Side-chain swaps in a minibinder against a CheW-like domain-containing protein

The target was a CheW-like domain-containing protein from Gammaproteobacteria.

Target sequence: MNQKFFNKFCTIERELSEEKGPFKLFALIELEEVPGQWDVVMSSKALPDRDMKTLRFVVNKIYAIVNQKEIVNVSRVIVLDVNEPFVIEIEKFLSRMHNPKEIFNCEIDELKIKQAHIIVSPVKDDAKILVNATTFNELVNRINQLENQHALQG

Starting binder sequence: MTINEFIDKVFDVSERKLKEQGVTDPDQSYNLGNGLFQYDAKLFELFKNGEEFSTESSYRGVKLTITAEDVRKAIQ

A model of the two together, with the target as the first chain:
Amino acid sequence: MNQKFFNKFCTIERELSEEKGPFKLFALIELEEVPGQWDVVMSSKALPDRDMKTLRFVVNKIYAIVNQKEIVNVSRVIVLDVNEPFVIEIEKFLSRMHNPKEIFNCEIDELKIKQAHIIVSPVKDDAKILVNATTFNELVNRINQLENQHALQG
Amino acid sequence: MTINEFIDKVFDVSERKLKEQGVTDPDQSYNLGNGLFQYDAKLFELFKNGEEFSTESSYRGVKLTITAEDVRKAIQ
Repeated sequence: MNQKFFNKFCTIERELSEEKGPFKLFALIELEEVPGQWDVVMSSKALPDRDMKTLRFVVNKIYAIVNQKEIVNVSRVIVLDVNEPFVIEIEKFLSRMHNPKEIFNCEIDELKIKQAHIIVSPVKDDAKILVNATTFNELVNRINQLENQHALQG
Repeated sequence: MTINEFIDKVFDVSERKLKEQGVTDPDQSYNLGNGLFQYDAKLFELFKNGEEFSTESSYRGVKLTITAEDVRKAIQ
């Protein structure tokens, strides 16, 4: 993916989230059936699903930032309820894969995905692991102690 | 008229035509492939020049046709 194109969608996500509220999911998804084009997929409690006003607002933000040559690479803009099956299934998939920023050649909710770039992940990214940083440091310290004990015996 | 104002009128037409066809569960996508995005600037140039255009999209098996005349009526 073109890095400038990707960065523009990071900017779009930031502006939308600052104005409306945080996203549960924000991703660029290339379906296997539509090669070379990106679906802009998002989900937020702050954005009503099935609402033309919401779509209109989002589309206008995209068009304000993405230029004419780049916009031809966008296939669809999709706003999903936070409980939609796709949102649930992609969360499960990303969690199993240790929350990657990119995924390739997978099937999620019966959709064959060639690749996807995750700007905002529905997986709570290592918040529990970061809260347990003390536990991690303790494990590292114990491993170091065990290595030192081994060296002393040798 | 700016291109964003043109796009807003295209949305006005889209909403009206969906209501006229009794669509009660609109898709959450601004679809419709790369058609509208691909043509937005060209359609705006045609519109500014008084030229005709017709573009199509599908919504749950319902074709939605938007013409330059549709947009002109929405402005009034």

All structures and binding outcomes described here were predicted by computation, and none was measured.

With the swap L32H, the binder's predicted affinity held about steady relative to the parent, meaning the best design so far. Binder position 32, in helix 2, made no stable contact as either leucine or histidine. The pose shifted, bringing binder R60 against target R50, while binder D8 lost its hydrogen bond to target N60 and binder D40 left target Y63. The swap was not kept.

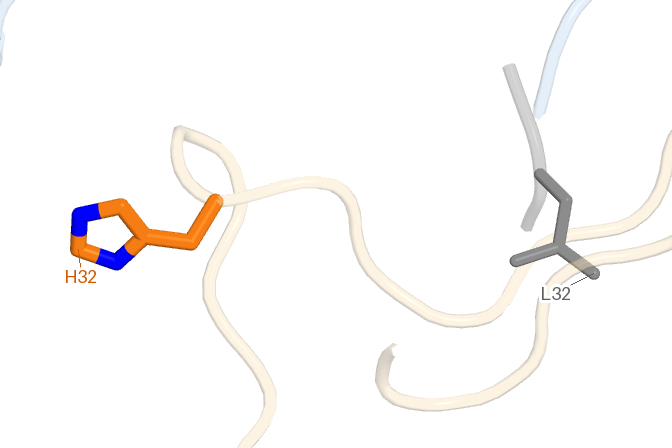
L32H, with the old side chain (gray) overlaid on the pose of the new (orange); target residues, blue in other close-ups, are too distant to appear. Only one of the repeated predictions is pictured each time, with dashes for its possible hydrogen bonds; only those that persist from model to model count as bonds in the text.

Computed against the parent, Q28E+F37Y was negative for binding. In helix 2, binder Q28 had only grazed target R50, and binder F37 had rested on target V59. The variant had no reliable pose. A hydroxyl may have been unwelcome on that nonpolar surface, but the effects of the swaps could not be separated.

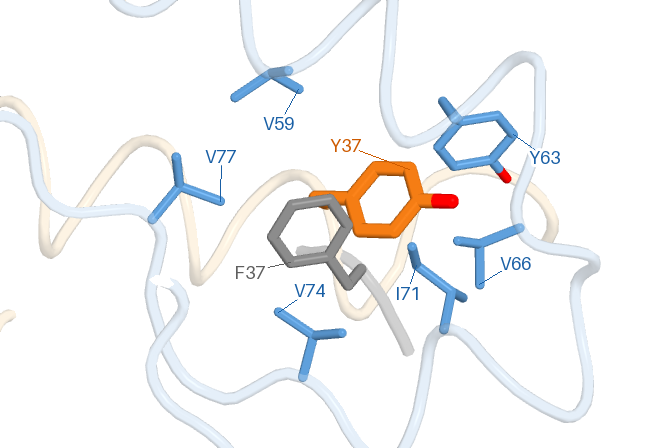
F37Y, overlaid on the parent's pose, with target V59, Y63, V66, I71, V74 and V77.

When F11H was made, the binder was predicted to bind the target worse. Binder F11, in helix 1, had lain against target M52, L55, R56 and V59, and the histidine variant could not be placed with confidence. This largely hydrophobic patch probably suited a phenyl ring better than a smaller, more polar one.

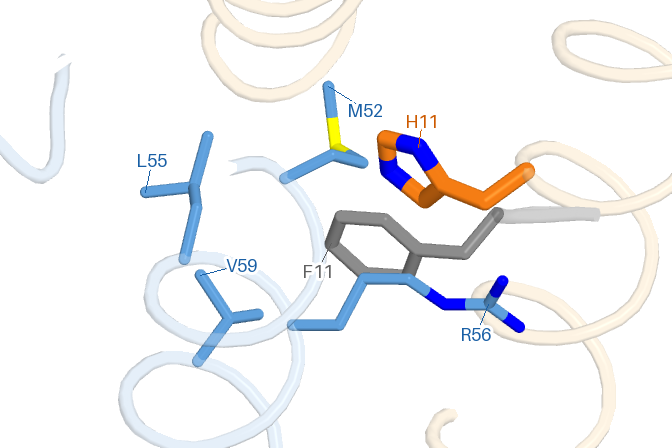
F11H with target M52, L55, R56 and V59.

With D12L, predicted affinity fell. Binder D12, in helix 1, had formed a salt bridge with target R56, which leucine could not supply. No dependable pose emerged, suggesting that the charge pair helped to locate the helix.

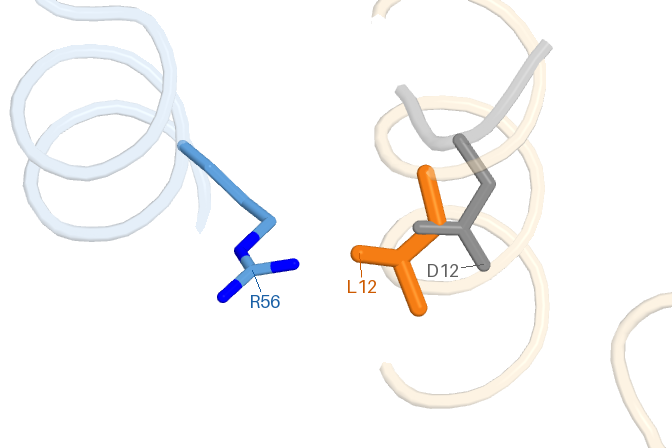
D12L beside target R56.

The computed effect of E15V on binding was negative. Binder E15, a turn further along helix 1, had touched target M52 and paired with target R56, and the variant's placement was uncertain. Valine is short, uncharged and less suited to helices, any of which could have contributed. The starting design remained the parent.

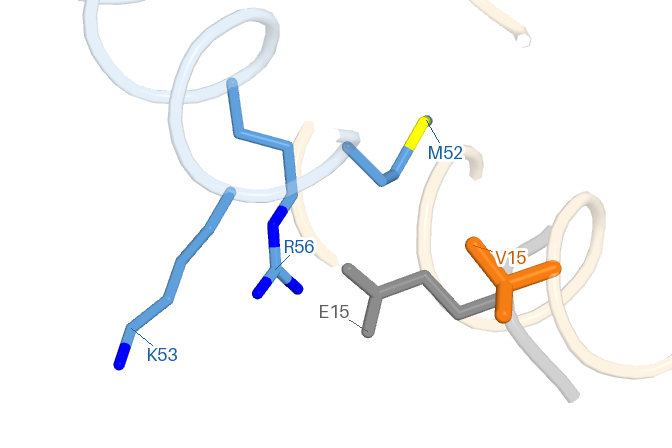
E15V with target M52, K53 and R56.

With G33M+A41P, the binder was predicted to bind far better. In helix 2, binder G33 had made no lasting contact, whereas methionine reached target M52 and L55. Binder A41 had touched target Q68, and proline extended that contact to I71 and V72. Elsewhere, binder N4 gained hydrogen bonds to target N60 and binder N34 bonded to the backbone of target V77, although binder D40 lost its packing against target Y63. Greater hydrophobic burial plausibly explained the gain, but neither swap could be credited alone. Both were carried forward.

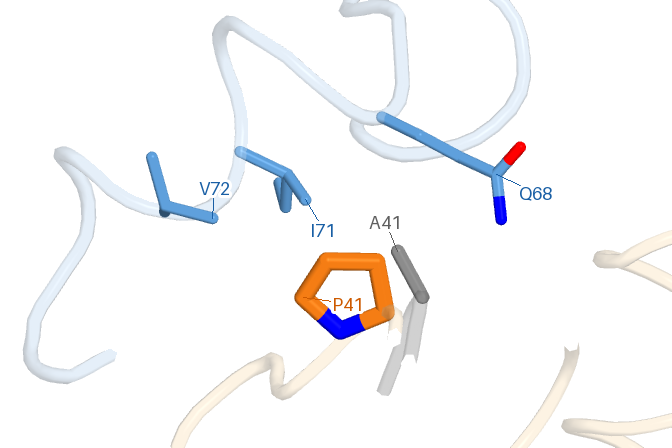
A41P, with the old binder overlaid on the new pose, near target Q68, I71 and V72.

When the binder carried N4H+D12Q, its modelled affinity fell. In helix 1, binder N4 had hydrogen-bonded to the side chain and backbone of target N60, whereas histidine leaned on target Y63 and A64. Binder Q12 lost the salt bridge to target R56. Binder E15 also lost its bridge to that arginine, and binder D8 traded a backbone hydrogen bond with it for packing. Together the swaps appeared to loosen this polar network, and they were discarded.

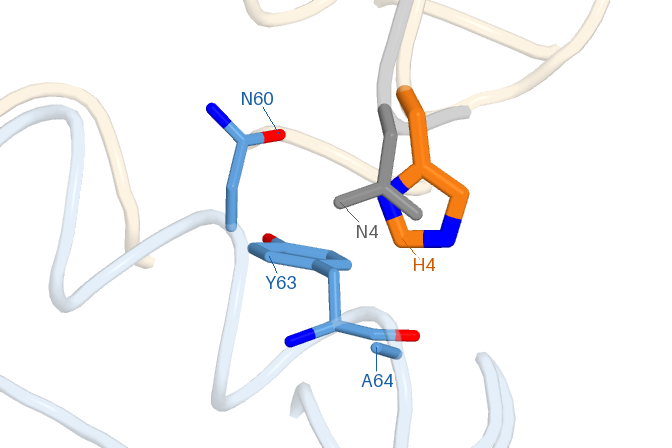
N4H with target N60, Y63 and A64.

Compared with the parent, D8S was computed to be unfavorable for binding. Binder D8, in helix 1, had made a salt bridge and a backbone hydrogen bond with target R56, and a hydrogen bond with target N60. Serine only hydrogen-bonded to the arginine, so aspartate's charge and reach probably mattered.

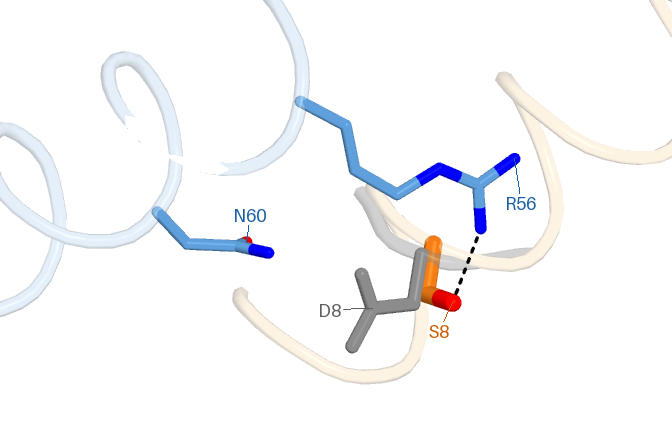
D8S with target R56 and N60.

Once T24E was made, the binder was expected to bind far better. This binder loop position had no persistent target contact before or after, so direct contacts did not explain the gain. Elsewhere, binder F37 gained a backbone hydrogen bond to target Y63 and contact with target R76, and binder Q38 bonded to the backbone of target V72. Binder Y30 lost its hydrogen bond to the backbone of target V79. The swap may have reseated helix 2 indirectly, and the variant became the parent.

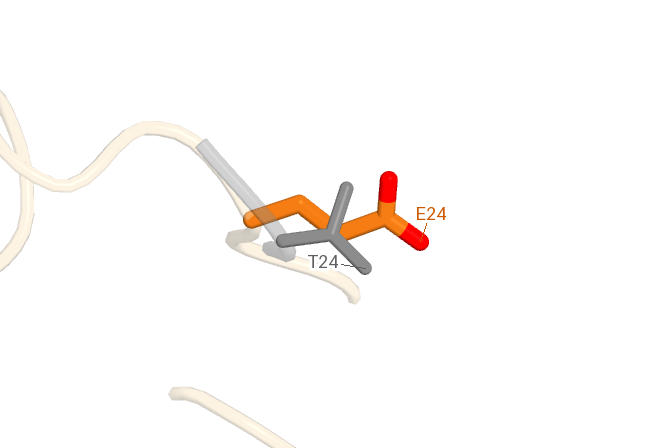
T24E, with no target residue near enough to be drawn.

With M33P, predicted affinity fell sharply. The methionine in binder helix 2 had covered target M52 and L55, and the variant yielded no credible pose. Proline lacks both that reach and a backbone amide hydrogen, so it probably disturbed the helix as well as the packing.

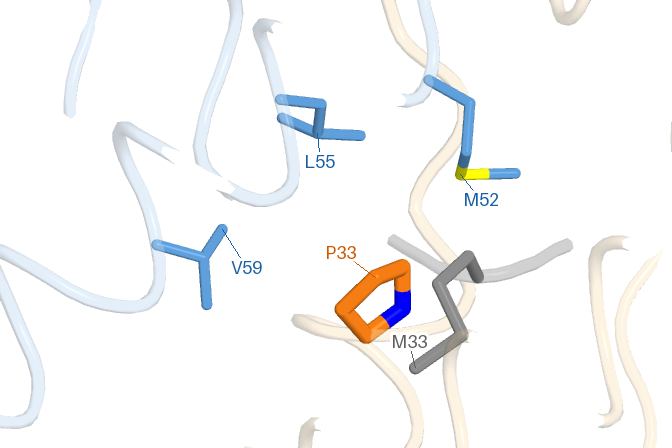
M33P with target M52, L55 and V59.

Computed against the parent, D8F was strongly negative for binding. Phenylalanine could not reproduce the polar side-chain bonds from binder D8 to target R56 and N60, and the complex was not confidently modelled. Since small serine had also fared worse, loss of the carboxylate was the likely common cause, perhaps aggravated here by bulk.

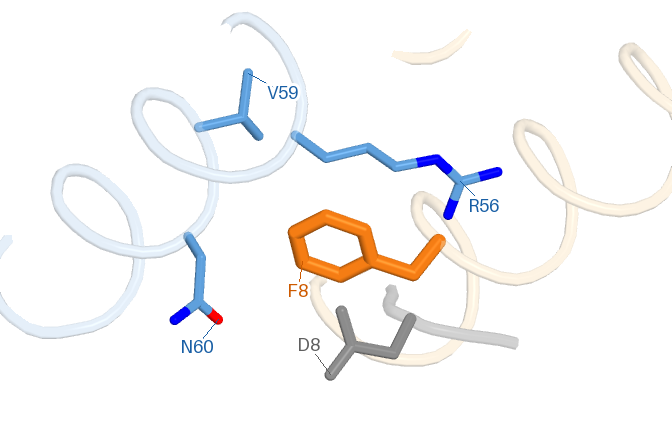
D8F with target R56, V59 and N60.

When I3T was made, the binder was predicted to bind far worse. Binder I3, early in helix 1, had sat against target Y63, while threonine only brushed Y63 and Q68. Binder F37 also lost contact with target S75 and R76, and binder Q38 lost a hydrogen bond to target Q37. The target's aromatic ring seemed to need a larger, nonpolar partner here.

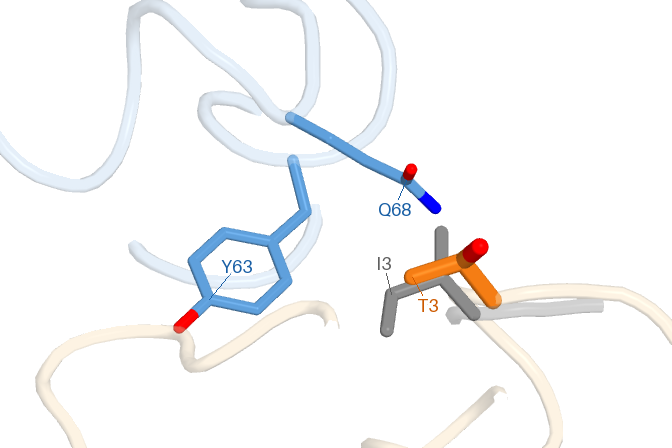
I3T with target Y63 and Q68.

With N34W in place, modelled affinity dropped steeply. In binder helix 2, tryptophan kept asparagine's contact with target R76 and a hydrogen bond to the V77 backbone, and added packing against target V77 and I78. Binder Y30 regained its bond to the target V79 backbone, but binder F37 lost its backbone hydrogen bond to target Y63 and its contact with V74 and S75. The bulky ring may have gained its contacts at the expense of the helix's overall fit.

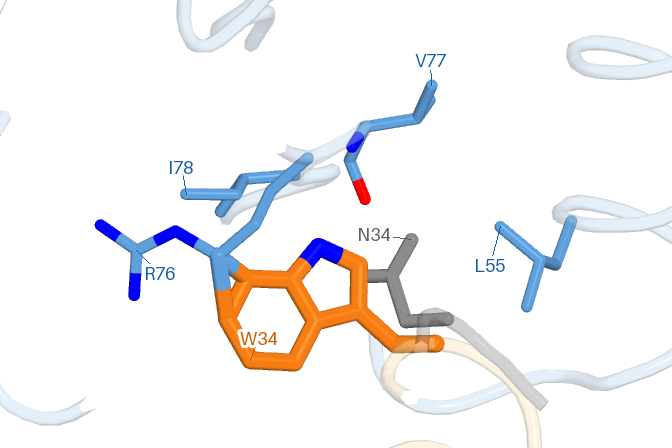
N34W with target L55, R76, V77 and I78.

The computed outcome of Y30F was strongly negative for binding. Binder Y30, in helix 2, had contacted target R50, D51 and L55 and hydrogen-bonded to the V77 backbone. Phenylalanine retained only target R50 and L55, and binder F37 drew away from target S75 and R76. Because the swap removed just a hydroxyl, that group probably anchored the ring to the target strand.

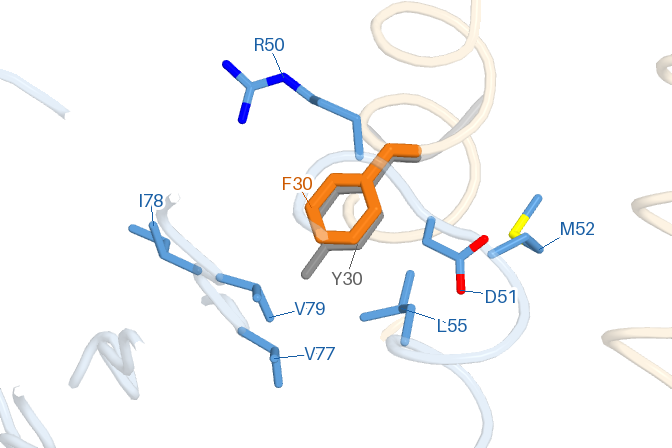
Y30F with target R50, D51, L55, V77 and their neighbors.

With N4T+N34Y, the binder was expected to bind far worse. Binder N4 had hydrogen-bonded to target N60, and binder N34 had touched target R76 and bonded to the V77 backbone. No trustworthy pose remained. The result agreed with earlier losses on replacing these asparagines, but could not be assigned to either swap.

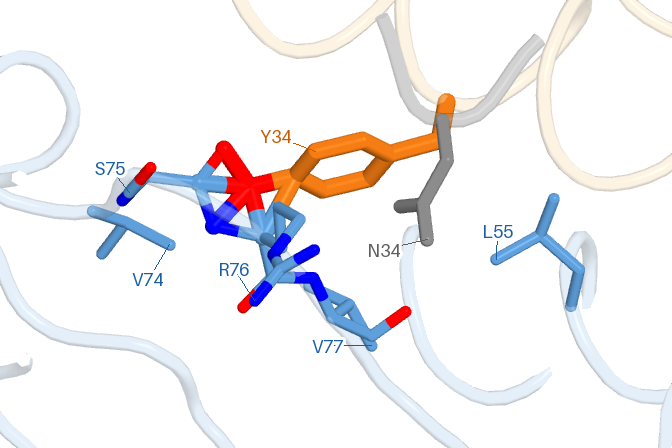
N34Y with target L55, V74, S75, R76 and V77.

When the binder carried D27E, its predicted affinity fell by a large margin. At this position in binder helix 2, both acids lay against target R50 and formed a salt bridge with it. Only the contact between binder F37 and target S75 disappeared, which did not readily explain so large a loss.

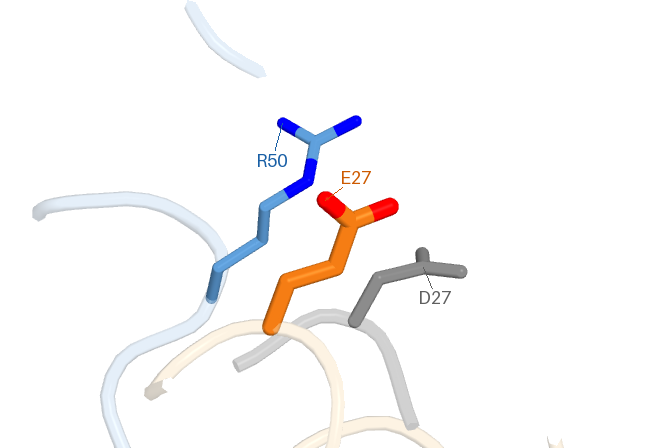
D27E beside target R50.

Relative to the parent, F11L+E15Y was computed to be highly unfavorable for binding. Binder F11 had covered target M52, L55, R56 and V59, and binder E15 had touched target M52 and paired with R56. The variant found no convincing placement. Shrinking the hydrophobic residue, removing the charge or both could have been responsible. None of the swaps since T24E had been kept.

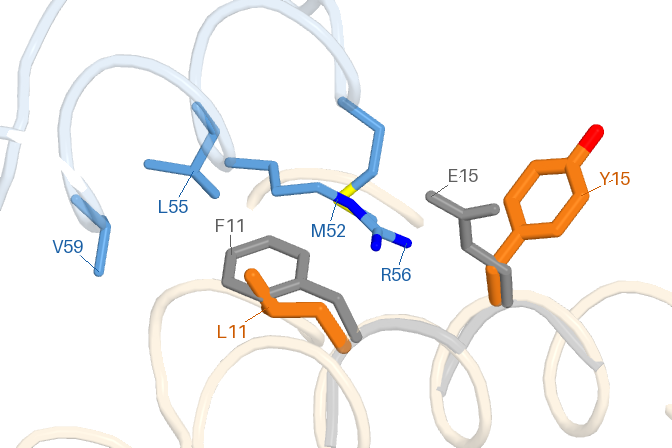
F11L+E15Y, overlaid on the parent's pose, with target M52, L55, R56 and V59.

When D40Y was made, the binder was predicted to bind better. Binder D40, in helix 2, had scarcely reached target Y63, whereas tyrosine settled against it, probably a better match for an aromatic surface. New contacts also formed between binder I7 and target V59, binder N34 and target V77, and binder F37 and target I62. Binder F37 lost target S75 and R76, suggesting that those losses alone had not caused the earlier declines. The swap was kept.

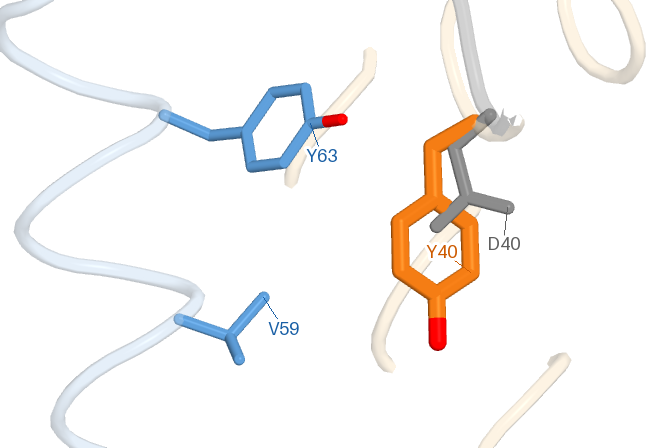
D40Y with target V59 and Y63.

The best design overall carried T24E+G33M+D40Y+P41 in place of the original residues, the proline coming from A41P. It was predicted to bind far better than the starting design, and its interface was modelled with confidence.

Final binder sequence: MTINEFIDKVFDVSERKLKEQGVEDPDQSYNLMNGLFQYYPKLFELFKNGEEFSTESSYRGVKLTITAEDVRKAIQ

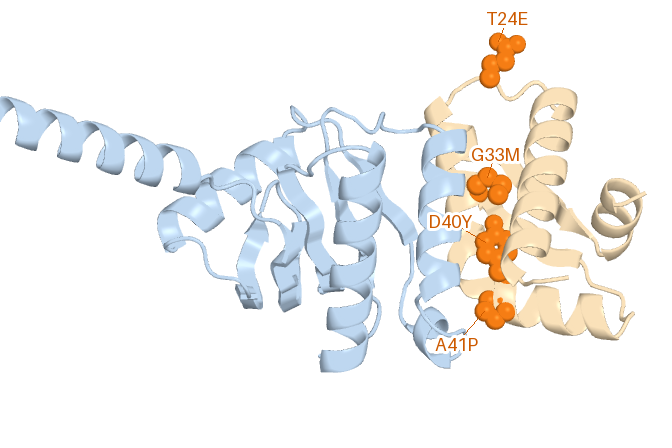
The final complex, with the target pale blue, the binder pale orange and the side chains changed from the start shown as orange spheres.

The predictions favored a binder that covered the target's helical surface with large nonpolar or aromatic side chains. Binder F11 and M33 served the patch around target M52, and binder I3, I7, F37 and Y40 surrounded target Y63, with binder P41 extending to target Q68 and I71. They also favored acids at binder positions 8, 12 and 15 facing target R56, and aspartate rather than glutamate at 27 facing target R50. Hydrogen bonds completed the interface, from binder N4 to target N60, from binder Y30 and N34 to the target V77 backbone, and from binder Q38, which was never varied, to target Q37, V72 and V74. Glutamate was preferred at binder loop position 24 despite making no steady contact.

The predictions disfavored removing the helix 1 acids, placing smaller polar residues at binder positions 3 or 11, and dropping the hydroxyl at 30. They likewise argued against proline at 33 and a bulky aromatic at 34, even one that added contacts of its own.